Engineer: The target is a DUF4279 domain-containing protein from Pseudomonadota.

Target sequence: MTCILRASGKHFDVDDFISKSSLITSSLWRKGEKRFPNSRTNETTNQASGIRIVASEADFSELSRQIEDVIAFLRQHLDAIKMLTAFHGVEGAVLDFGAELHPPGWASFTFPTELLALAGATGVSLCVSVYPSDPEDDTDVQAVGT

Starting minibinder: GKSLFERLEEAVEEEDPEKVEEVLERADDRYGDNPDDTSEEGVFMRQILAKMDRGLPPTDLEHIKAMVNSEKYLLRRKRQ

Predicted complex (target, then binder):
Amino acid sequence: MTCILRASGKHFDVDDFISKSSLITSSLWRKGEKRFPNSRTNETTNQASGIRIVASEADFSELSRQIEDVIAFLRQHLDAIKMLTAFHGVEGAVLDFGAELHPPGWASFTFPTELLALAGATGVSLCVSVYPSDPEDDTDVQAVGT
Amino acid sequence: GKSLFERLEEAVEEEDPEKVEEVLERADDRYGDNPDDTSEEGVFMRQILAKMDRGLPPTDLEHIKAMVNSEKYLLRRKRQ
Repeated sequence: MTCILRASGKHFDVDDFISKSSLITSSLWRKGEKRFPNSRTNETTNQASGIRIVASEADFSELSRQIEDVIAFLRQHLDAIKMLTAFHGVEGAVLDFGAELHPPGWASFTFPTELLALAGATGVSLCVSVYPSDPEDDTDVQAVGT
Repeated sequence: GKSLFERLEEAVEEEDPEKVEEVLERADDRYGDNPDDTSEEGVFMRQILAKMDRGLPPTDLEHIKAMVNSEKYLLRRKRQ
């Protein structure tokens, strides 16, 4: 699940929001709960509450598809997302896109005006997480040495 | 033997979110309270832990896998 809408805040009552919304959340976390719930020894706790909603399942090699999916997602859930971003205790909401980068080249990412308009209308920020890496095909087992 | 980074790599390759959580908990214990640690593993693990604070759960294997693969690339580049 590669493009995620996430919203959070220190005073955000996630259970109250979920009880009032038709949005399907993929996961949530609550302030004061253990950050590592299965740990017997690490007692750190979440400093804020939040929710995560899947906006696209397209992978990081397919940023254009993530964008298309997100436009459709924002159109379909416009009023619900506006309610989320205006909900009491929500300090921010972000669409987190993922993008591969294959050095030594450079890349440019263009966000269509419709995405910008929908993000603005719903009060959502755009974030791109960029991951430089090698192509996965550098292990050519059929290379012939003579 | 295996480093926490190697264990994290194994956990994401196995698609085991509970094992990922265990490794990240160990990383928090070792590096989370030690901000002056400039080791490559310490810097990397603190970056993941910071992304978790912004809402990345240990079960989001795709982002974690991408971070692991990117670190492997960056470490290999340093050796060249």

Analyst: All structures and binding outcomes here are computed, with no experiment behind them.

Engineer: Would you expect M52F to destabilise the complex?

Analyst: No, stability likely stays the same. Binder Met52, in helix 3, rests against target Phe36. Phenylalanine keeps that contact and also reaches target Arg35, without apparent benefit. The starting design remains the baseline.

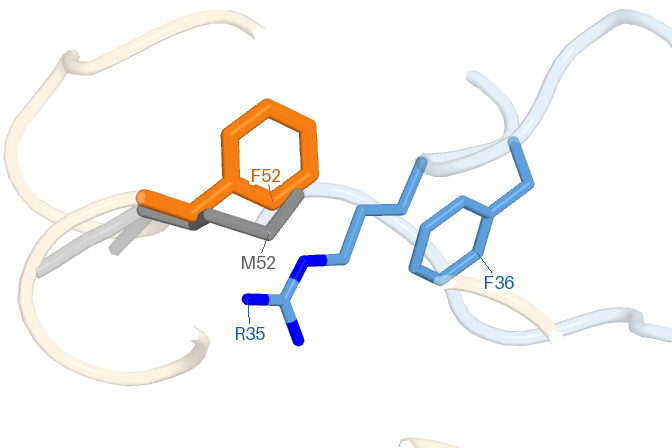
M52F beside target Arg35 and Phe36, with the old side chain gray, the new one orange and target residues blue. Each close-up shows one of several predicted models, with close polar atoms joined by dashes; the discussion ignores those that don't recur across predictions.

Engineer: What is the predicted binding consequence of R54D?

Analyst: Improvement. Binder Arg54, in the loop after helix 3, hydrogen-bonds to target Arg6 through its backbone but brings two positive charges together. Aspartate forms a salt bridge instead, so relieving that repulsion probably explains the gain. This becomes the baseline.

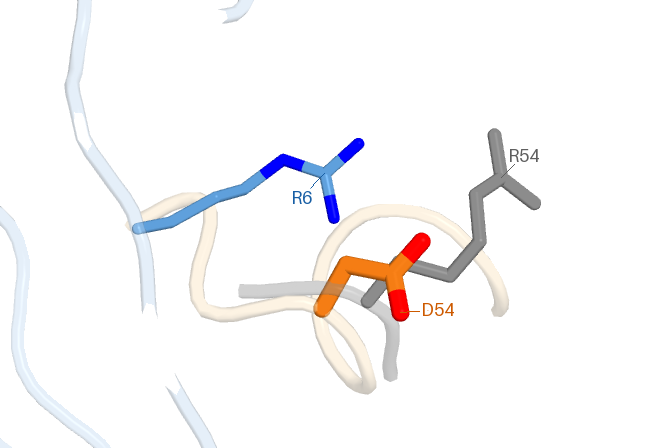
R54D with target Arg6.

Engineer: True or false: the E62R variant binds less tightly than the baseline.

Analyst: False; predicted binding is roughly equal. Binder Glu62, in helix 4, only grazes target Met1 and Phe60. Arginine lies against Phe60 and pairs with target Asp59, but contacts with target Arg35 and Thr44 fade elsewhere, perhaps offsetting that. The baseline stands.

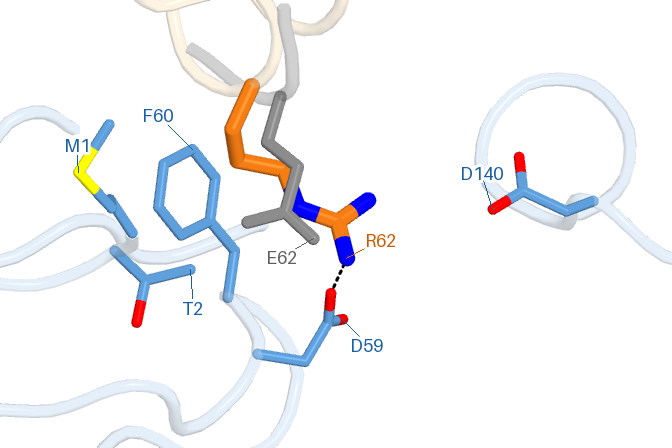
E62R among target Met1, Thr2, Asp59, Phe60 and Asp140.

Engineer: Predict the consequence of T59M+S70D for target engagement.

Analyst: Probably much weaker engagement, and the variant is dropped. No reliable bound arrangement emerges, so its contacts cannot be read. In the baseline's helix 4, Thr59 has no lasting partner, while Ser70 touches target Tyr131 and hydrogen-bonds to the backbone of target Pro132. Burying a charge there could be costly, but neither mutation is isolated.

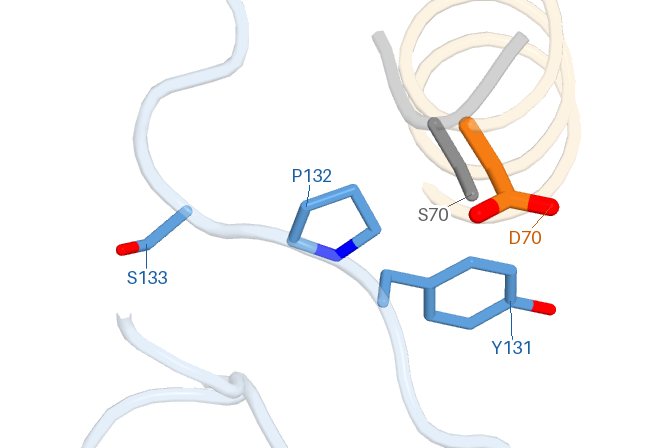
S70D near target Tyr131, Pro132 and Ser133.

Engineer: Where does E25A+T59D stand relative to the baseline?

Analyst: Ahead in predicted binding, so both mutations carry forward. Binder Glu25, in helix 2, touches target Phe36, Ser39 and Asn42. Alanine gives up a hydrogen bond to Ser39, keeps Phe36 and bonds to Asn42 through its backbone. Binder Glu21 and Asp29 gain contacts with this same target loop, suggesting a closer fit. Binder Asp59 finds no stable partner, though it may still contribute.

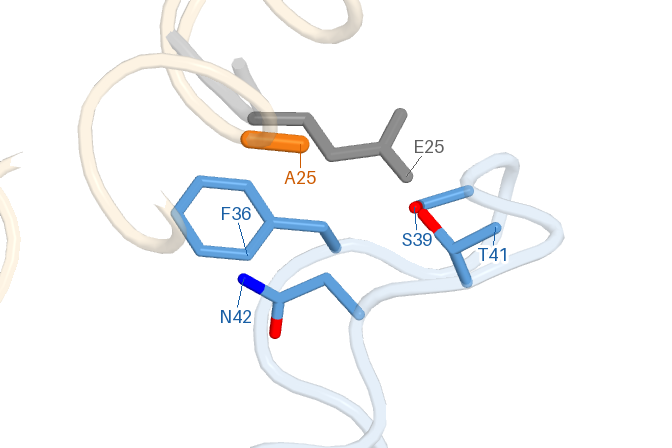
E25A with target Phe36, Ser39, Thr41 and Asn42.

Engineer: Would you expect E21D+D29E to destabilise the complex?

Analyst: No, stability is likely unchanged, and the baseline stays. Both helix 2 mutations preserve the negative charge. Binder Asp21, like the glutamate, touches target Phe36 and Pro37 and hydrogen-bonds to the side chain and backbone of target Asn38. Binder Glu29 stays against target Asn42 and reaches Thr41.

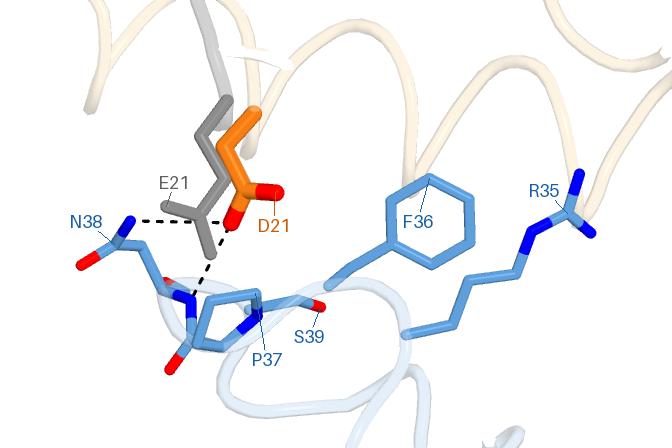
E21D beside the target loop from Arg35 to Ser39.

Engineer: Give a verdict on the predicted effect of E21W+D54Q on binding.

Analyst: Decline. Binder Trp21 still touches target Phe36 and Pro37 but loses the hydrogen bonds to Asn38. Neutral Gln54 trades the salt bridge with target Arg6 for a backbone hydrogen bond, and binder Lys51 parts from target Asp96. Either mutation could be responsible, and neither is kept.

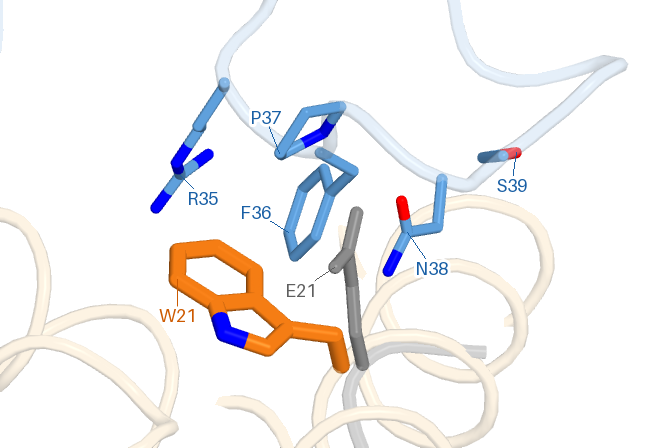
E21W beside the target loop from Arg35 to Ser39.

Engineer: True or false: D29E alone binds less tightly than the baseline.

Analyst: False; binding is modelled as about equal. The longer side chain hydrogen-bonds to target Thr41 and the backbone of Asn42, where aspartate bonds to the Asn42 side chain. Either acid seems to suit this polar spot, and Asp29 stays.

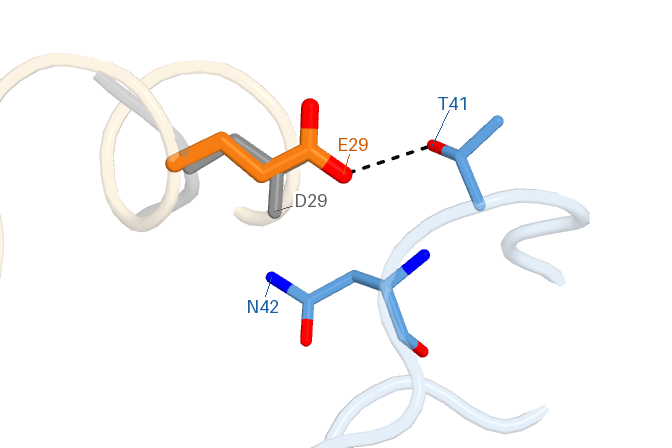
D29E with target Thr41 and Asn42.

Engineer: What do you predict for target engagement with E21N?

Analyst: Probably weaker engagement, so Glu21 stays. Asparagine retains only target Phe36, losing Pro37 and the hydrogen bonds to Asn38. The similarly sized aspartate preserves those, which suggests that the carboxylate matters more than length at this binder position.

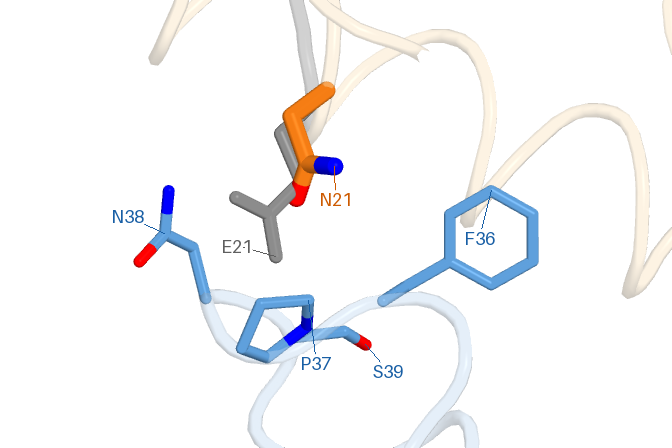
E21N with target Phe36, Pro37, Asn38 and Ser39.

Engineer: How does L24I+K51M compare with the baseline?

Analyst: Level in predicted binding, and not adopted. In helix 2, Ile24 meets target Phe36 more fully than leucine does. In helix 3, Met51 gives up lysine's salt bridge to target Asp96 and hydrogen bond to target Ser129. The effects may cancel, or both may be small.

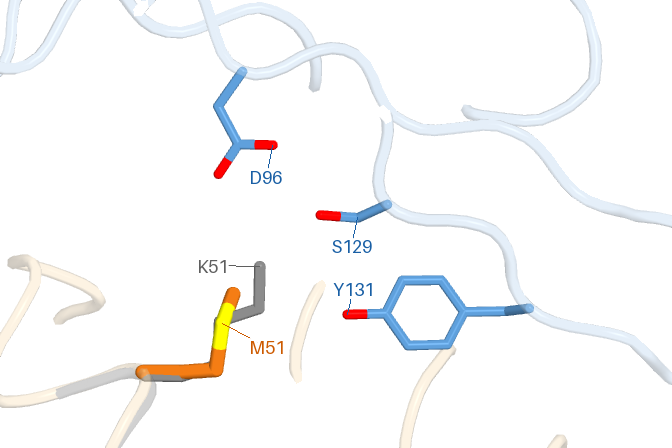
K51M near target Asp96, Ser129 and Tyr131.

Engineer: Would you expect D54N+S70I to destabilise the complex?

Analyst: Yes, it is likely destabilised severely, and both are discarded. Binder Asn54 cannot form the salt bridge with target Arg6. Binder Ile70 touches target Pro132 instead of Tyr131, and binder His63 and Met67 lose Tyr131 too. The branched side chain may push helix 4 off that ring, although the lost charge could share the blame.

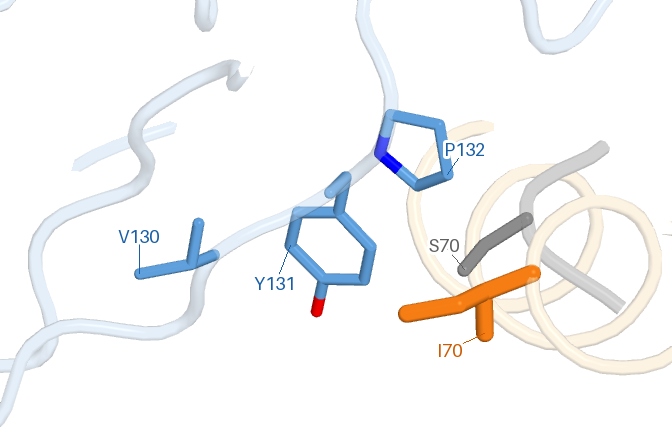
S70I with target Val130, Tyr131 and Pro132.

Engineer: What is E21V+D28E predicted to do to binding?

Analyst: Decline, and a steep one. Binder Val21 keeps target Phe36 but cannot hydrogen-bond to Asn38 with its side chain. Binder Glu28 keeps Phe36 and Asn42 and bonds to target Thr44, but loses aspartate's salt bridge with target Arg35. Both loosen helix 2's polar hold on the loop, in unknown proportions. The baseline stands.

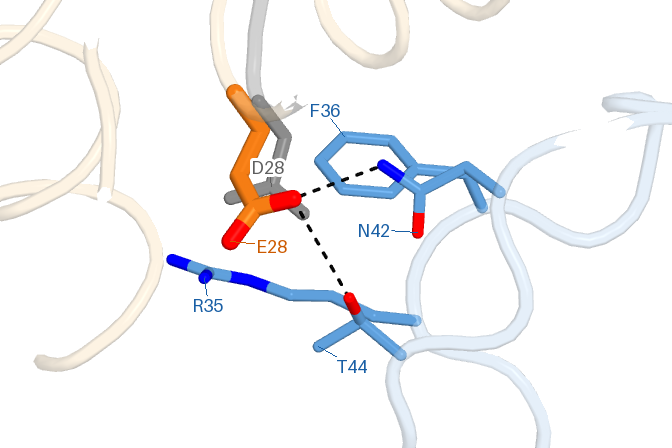
D28E with target Arg35, Phe36, Asn42 and Thr44.

Engineer: True or false: A25E+L49Y binds less tightly than the baseline.

Analyst: True, it is predicted to bind less tightly and is set aside. Binder Glu25 regains target Ser39, while binder Glu21 loses its hold on Asn38. In helix 3, Tyr49 leans on target Arg35 without the backbone hydrogen bond that Leu49 makes. This fits a preference for a small residue at 25, without proving it.

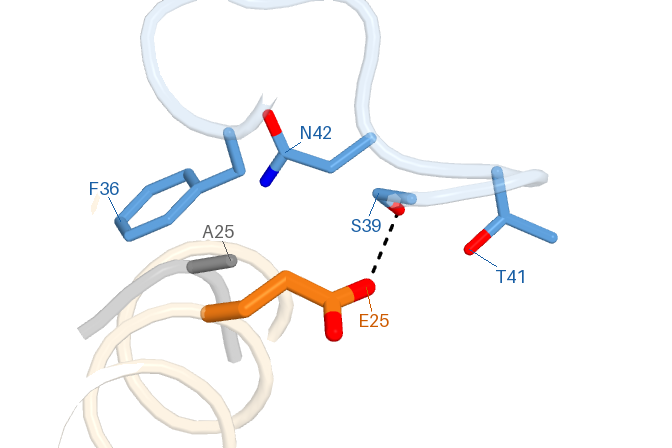
A25E with target Phe36, Ser39, Thr41 and Asn42.

Engineer: Predict the consequence of L56F+N69K for target engagement.

Analyst: Probably stronger engagement, making this the baseline. Binder Leu56, in the loop, only brushes target Arg52. Phenylalanine instead meets target Phe36, with a backbone-to-backbone hydrogen bond to Arg35. The loop seems to resettle, as binder Asp54 reaches target Trp29 and binder Met52 leaves Phe36. In helix 4, Asn69 hardly reaches target Pro132, whereas lysine forms a salt bridge with target Asp138. Either mutation, or both, may help.

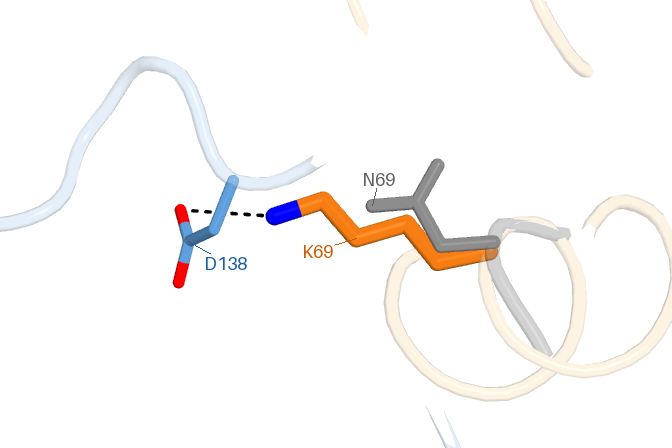
N69K with target Asp138.

Engineer: Where does A25V+L74A stand against the baseline?

Analyst: Behind in predicted binding, so neither is kept. Binder Val25 adds contact with target Ser39 but loses the backbone hydrogen bond to Asn42. In helix 4, Ala74 lacks leucine's contact with target Pro132. Crowding at one site and lost nonpolar contact at the other are both plausible causes.

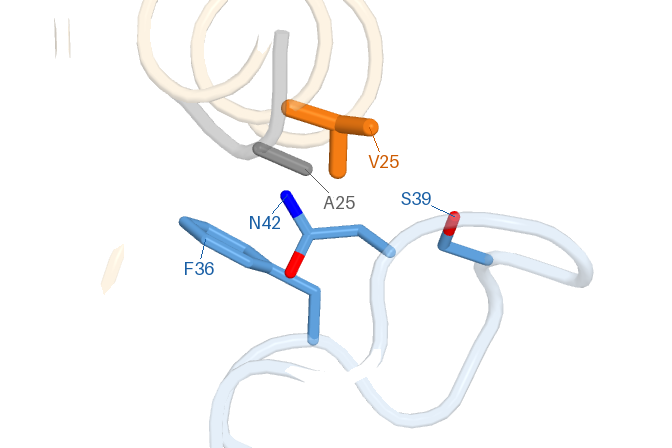
A25V with target Phe36, Ser39 and Asn42.

Engineer: Would you expect P57S to destabilise the complex?

Analyst: No, the complex is likely stabilised, and this becomes the baseline. Serine keeps proline's contact with target Arg52 and adds a hydrogen bond to target Ser27. Nearby, binder Gly55 bonds to Arg52 through its backbone, and binder Asp59 bonds to target Ser26. A hydroxyl and a freer loop backbone probably suit this polar strand surface.

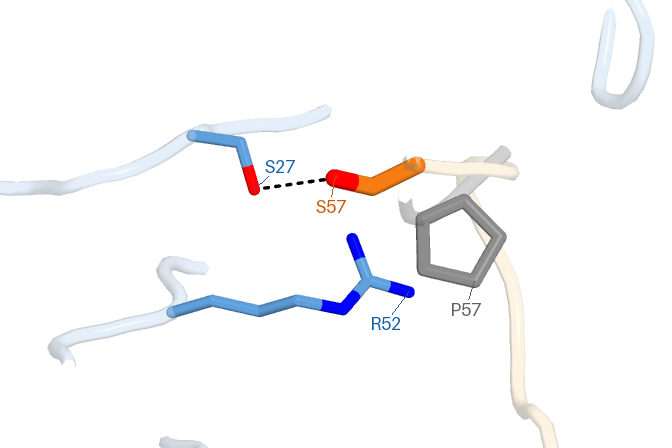
P57S with target Ser27 and Arg52.

Engineer: Give a verdict on the predicted binding consequence of M52L+Y73L.

Analyst: None. At binder position 52, the backbone hydrogen bond shifts from target Arg52 to Arg35. In helix 4, Leu73 keeps tyrosine's contacts with target Pro103, Pro132 and Ser133, losing Asp134, while binder Lys72 pairs with target Asp137. An aromatic ring seems dispensable there. The baseline stays.

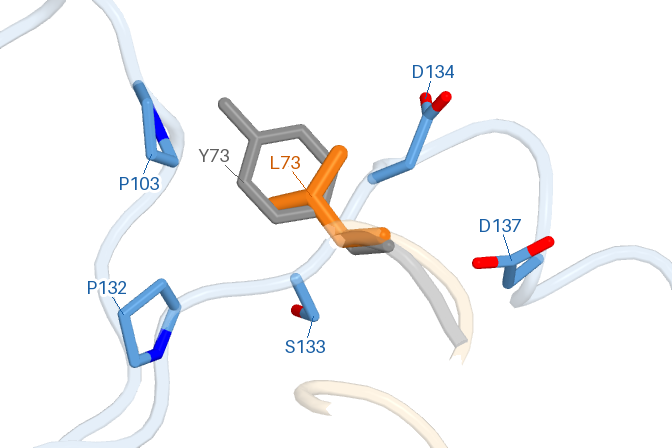
Y73L among target Pro103, Pro132, Ser133, Asp134 and Asp137.

Engineer: Which design is best overall?

Analyst: The one carrying E25A+R54D+L56F+P57S+T59D+N69K. It has a confidently modelled interface and is predicted to bind far better than the start.

Its sequence is: GKSLFERLEEAVEEEDPEKVEEVLARADDRYGDNPDDTSEEGVFMRQILAKMDDGFSPDDLEHIKAMVKSEKYLLRRKRQ

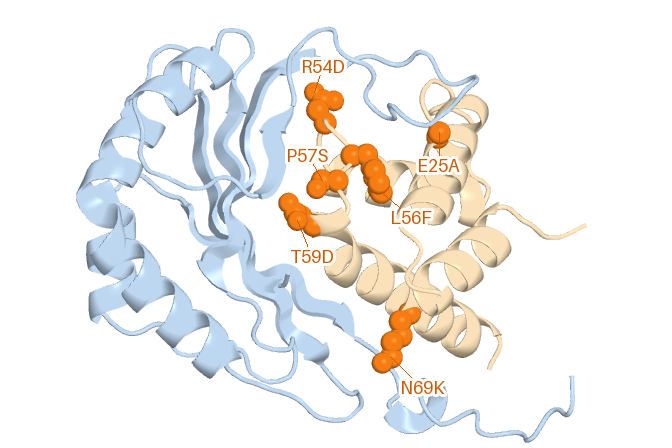
The final complex, with the target pale blue, the binder pale orange and side chains that differ from the start as orange spheres.

Engineer: What does this target want from a binder?

Analyst: Along the target loop from Arg35 to Asn42, the predictions favor an acid at binder position 21 to hold Asn38, a small residue at 25, aspartate at 28 and either acid at 29. Binder Leu24 and Phe56 provide nonpolar contact with target Phe36.

In the binder's loop, they favor aspartate at 54 and serine at 57. Asp54 first helps beside target Arg6, though in the final model it lies against Trp29 and Asn46 and bonds to the backbone of Gln47 and Ala48.

In helix 4, binder Asp59 bonds to target Ser26 and Ser27, and Asp60 pairs with target Arg52. Binder His63, Ala66 and Met67 cover target Tyr131, with a small Ser70 and a bulkier residue at 73 against Pro132. Binder Lys69 and Arg76 complement target Asp134, Asp137 and Asp138.

The predictions argue against losing the acid at 21 or placing a positive charge at 54. Less certainly, since these mutations come in pairs, they disfavor neutral amides at 54, larger residues at 25 or 28, and charge or bulk at 70.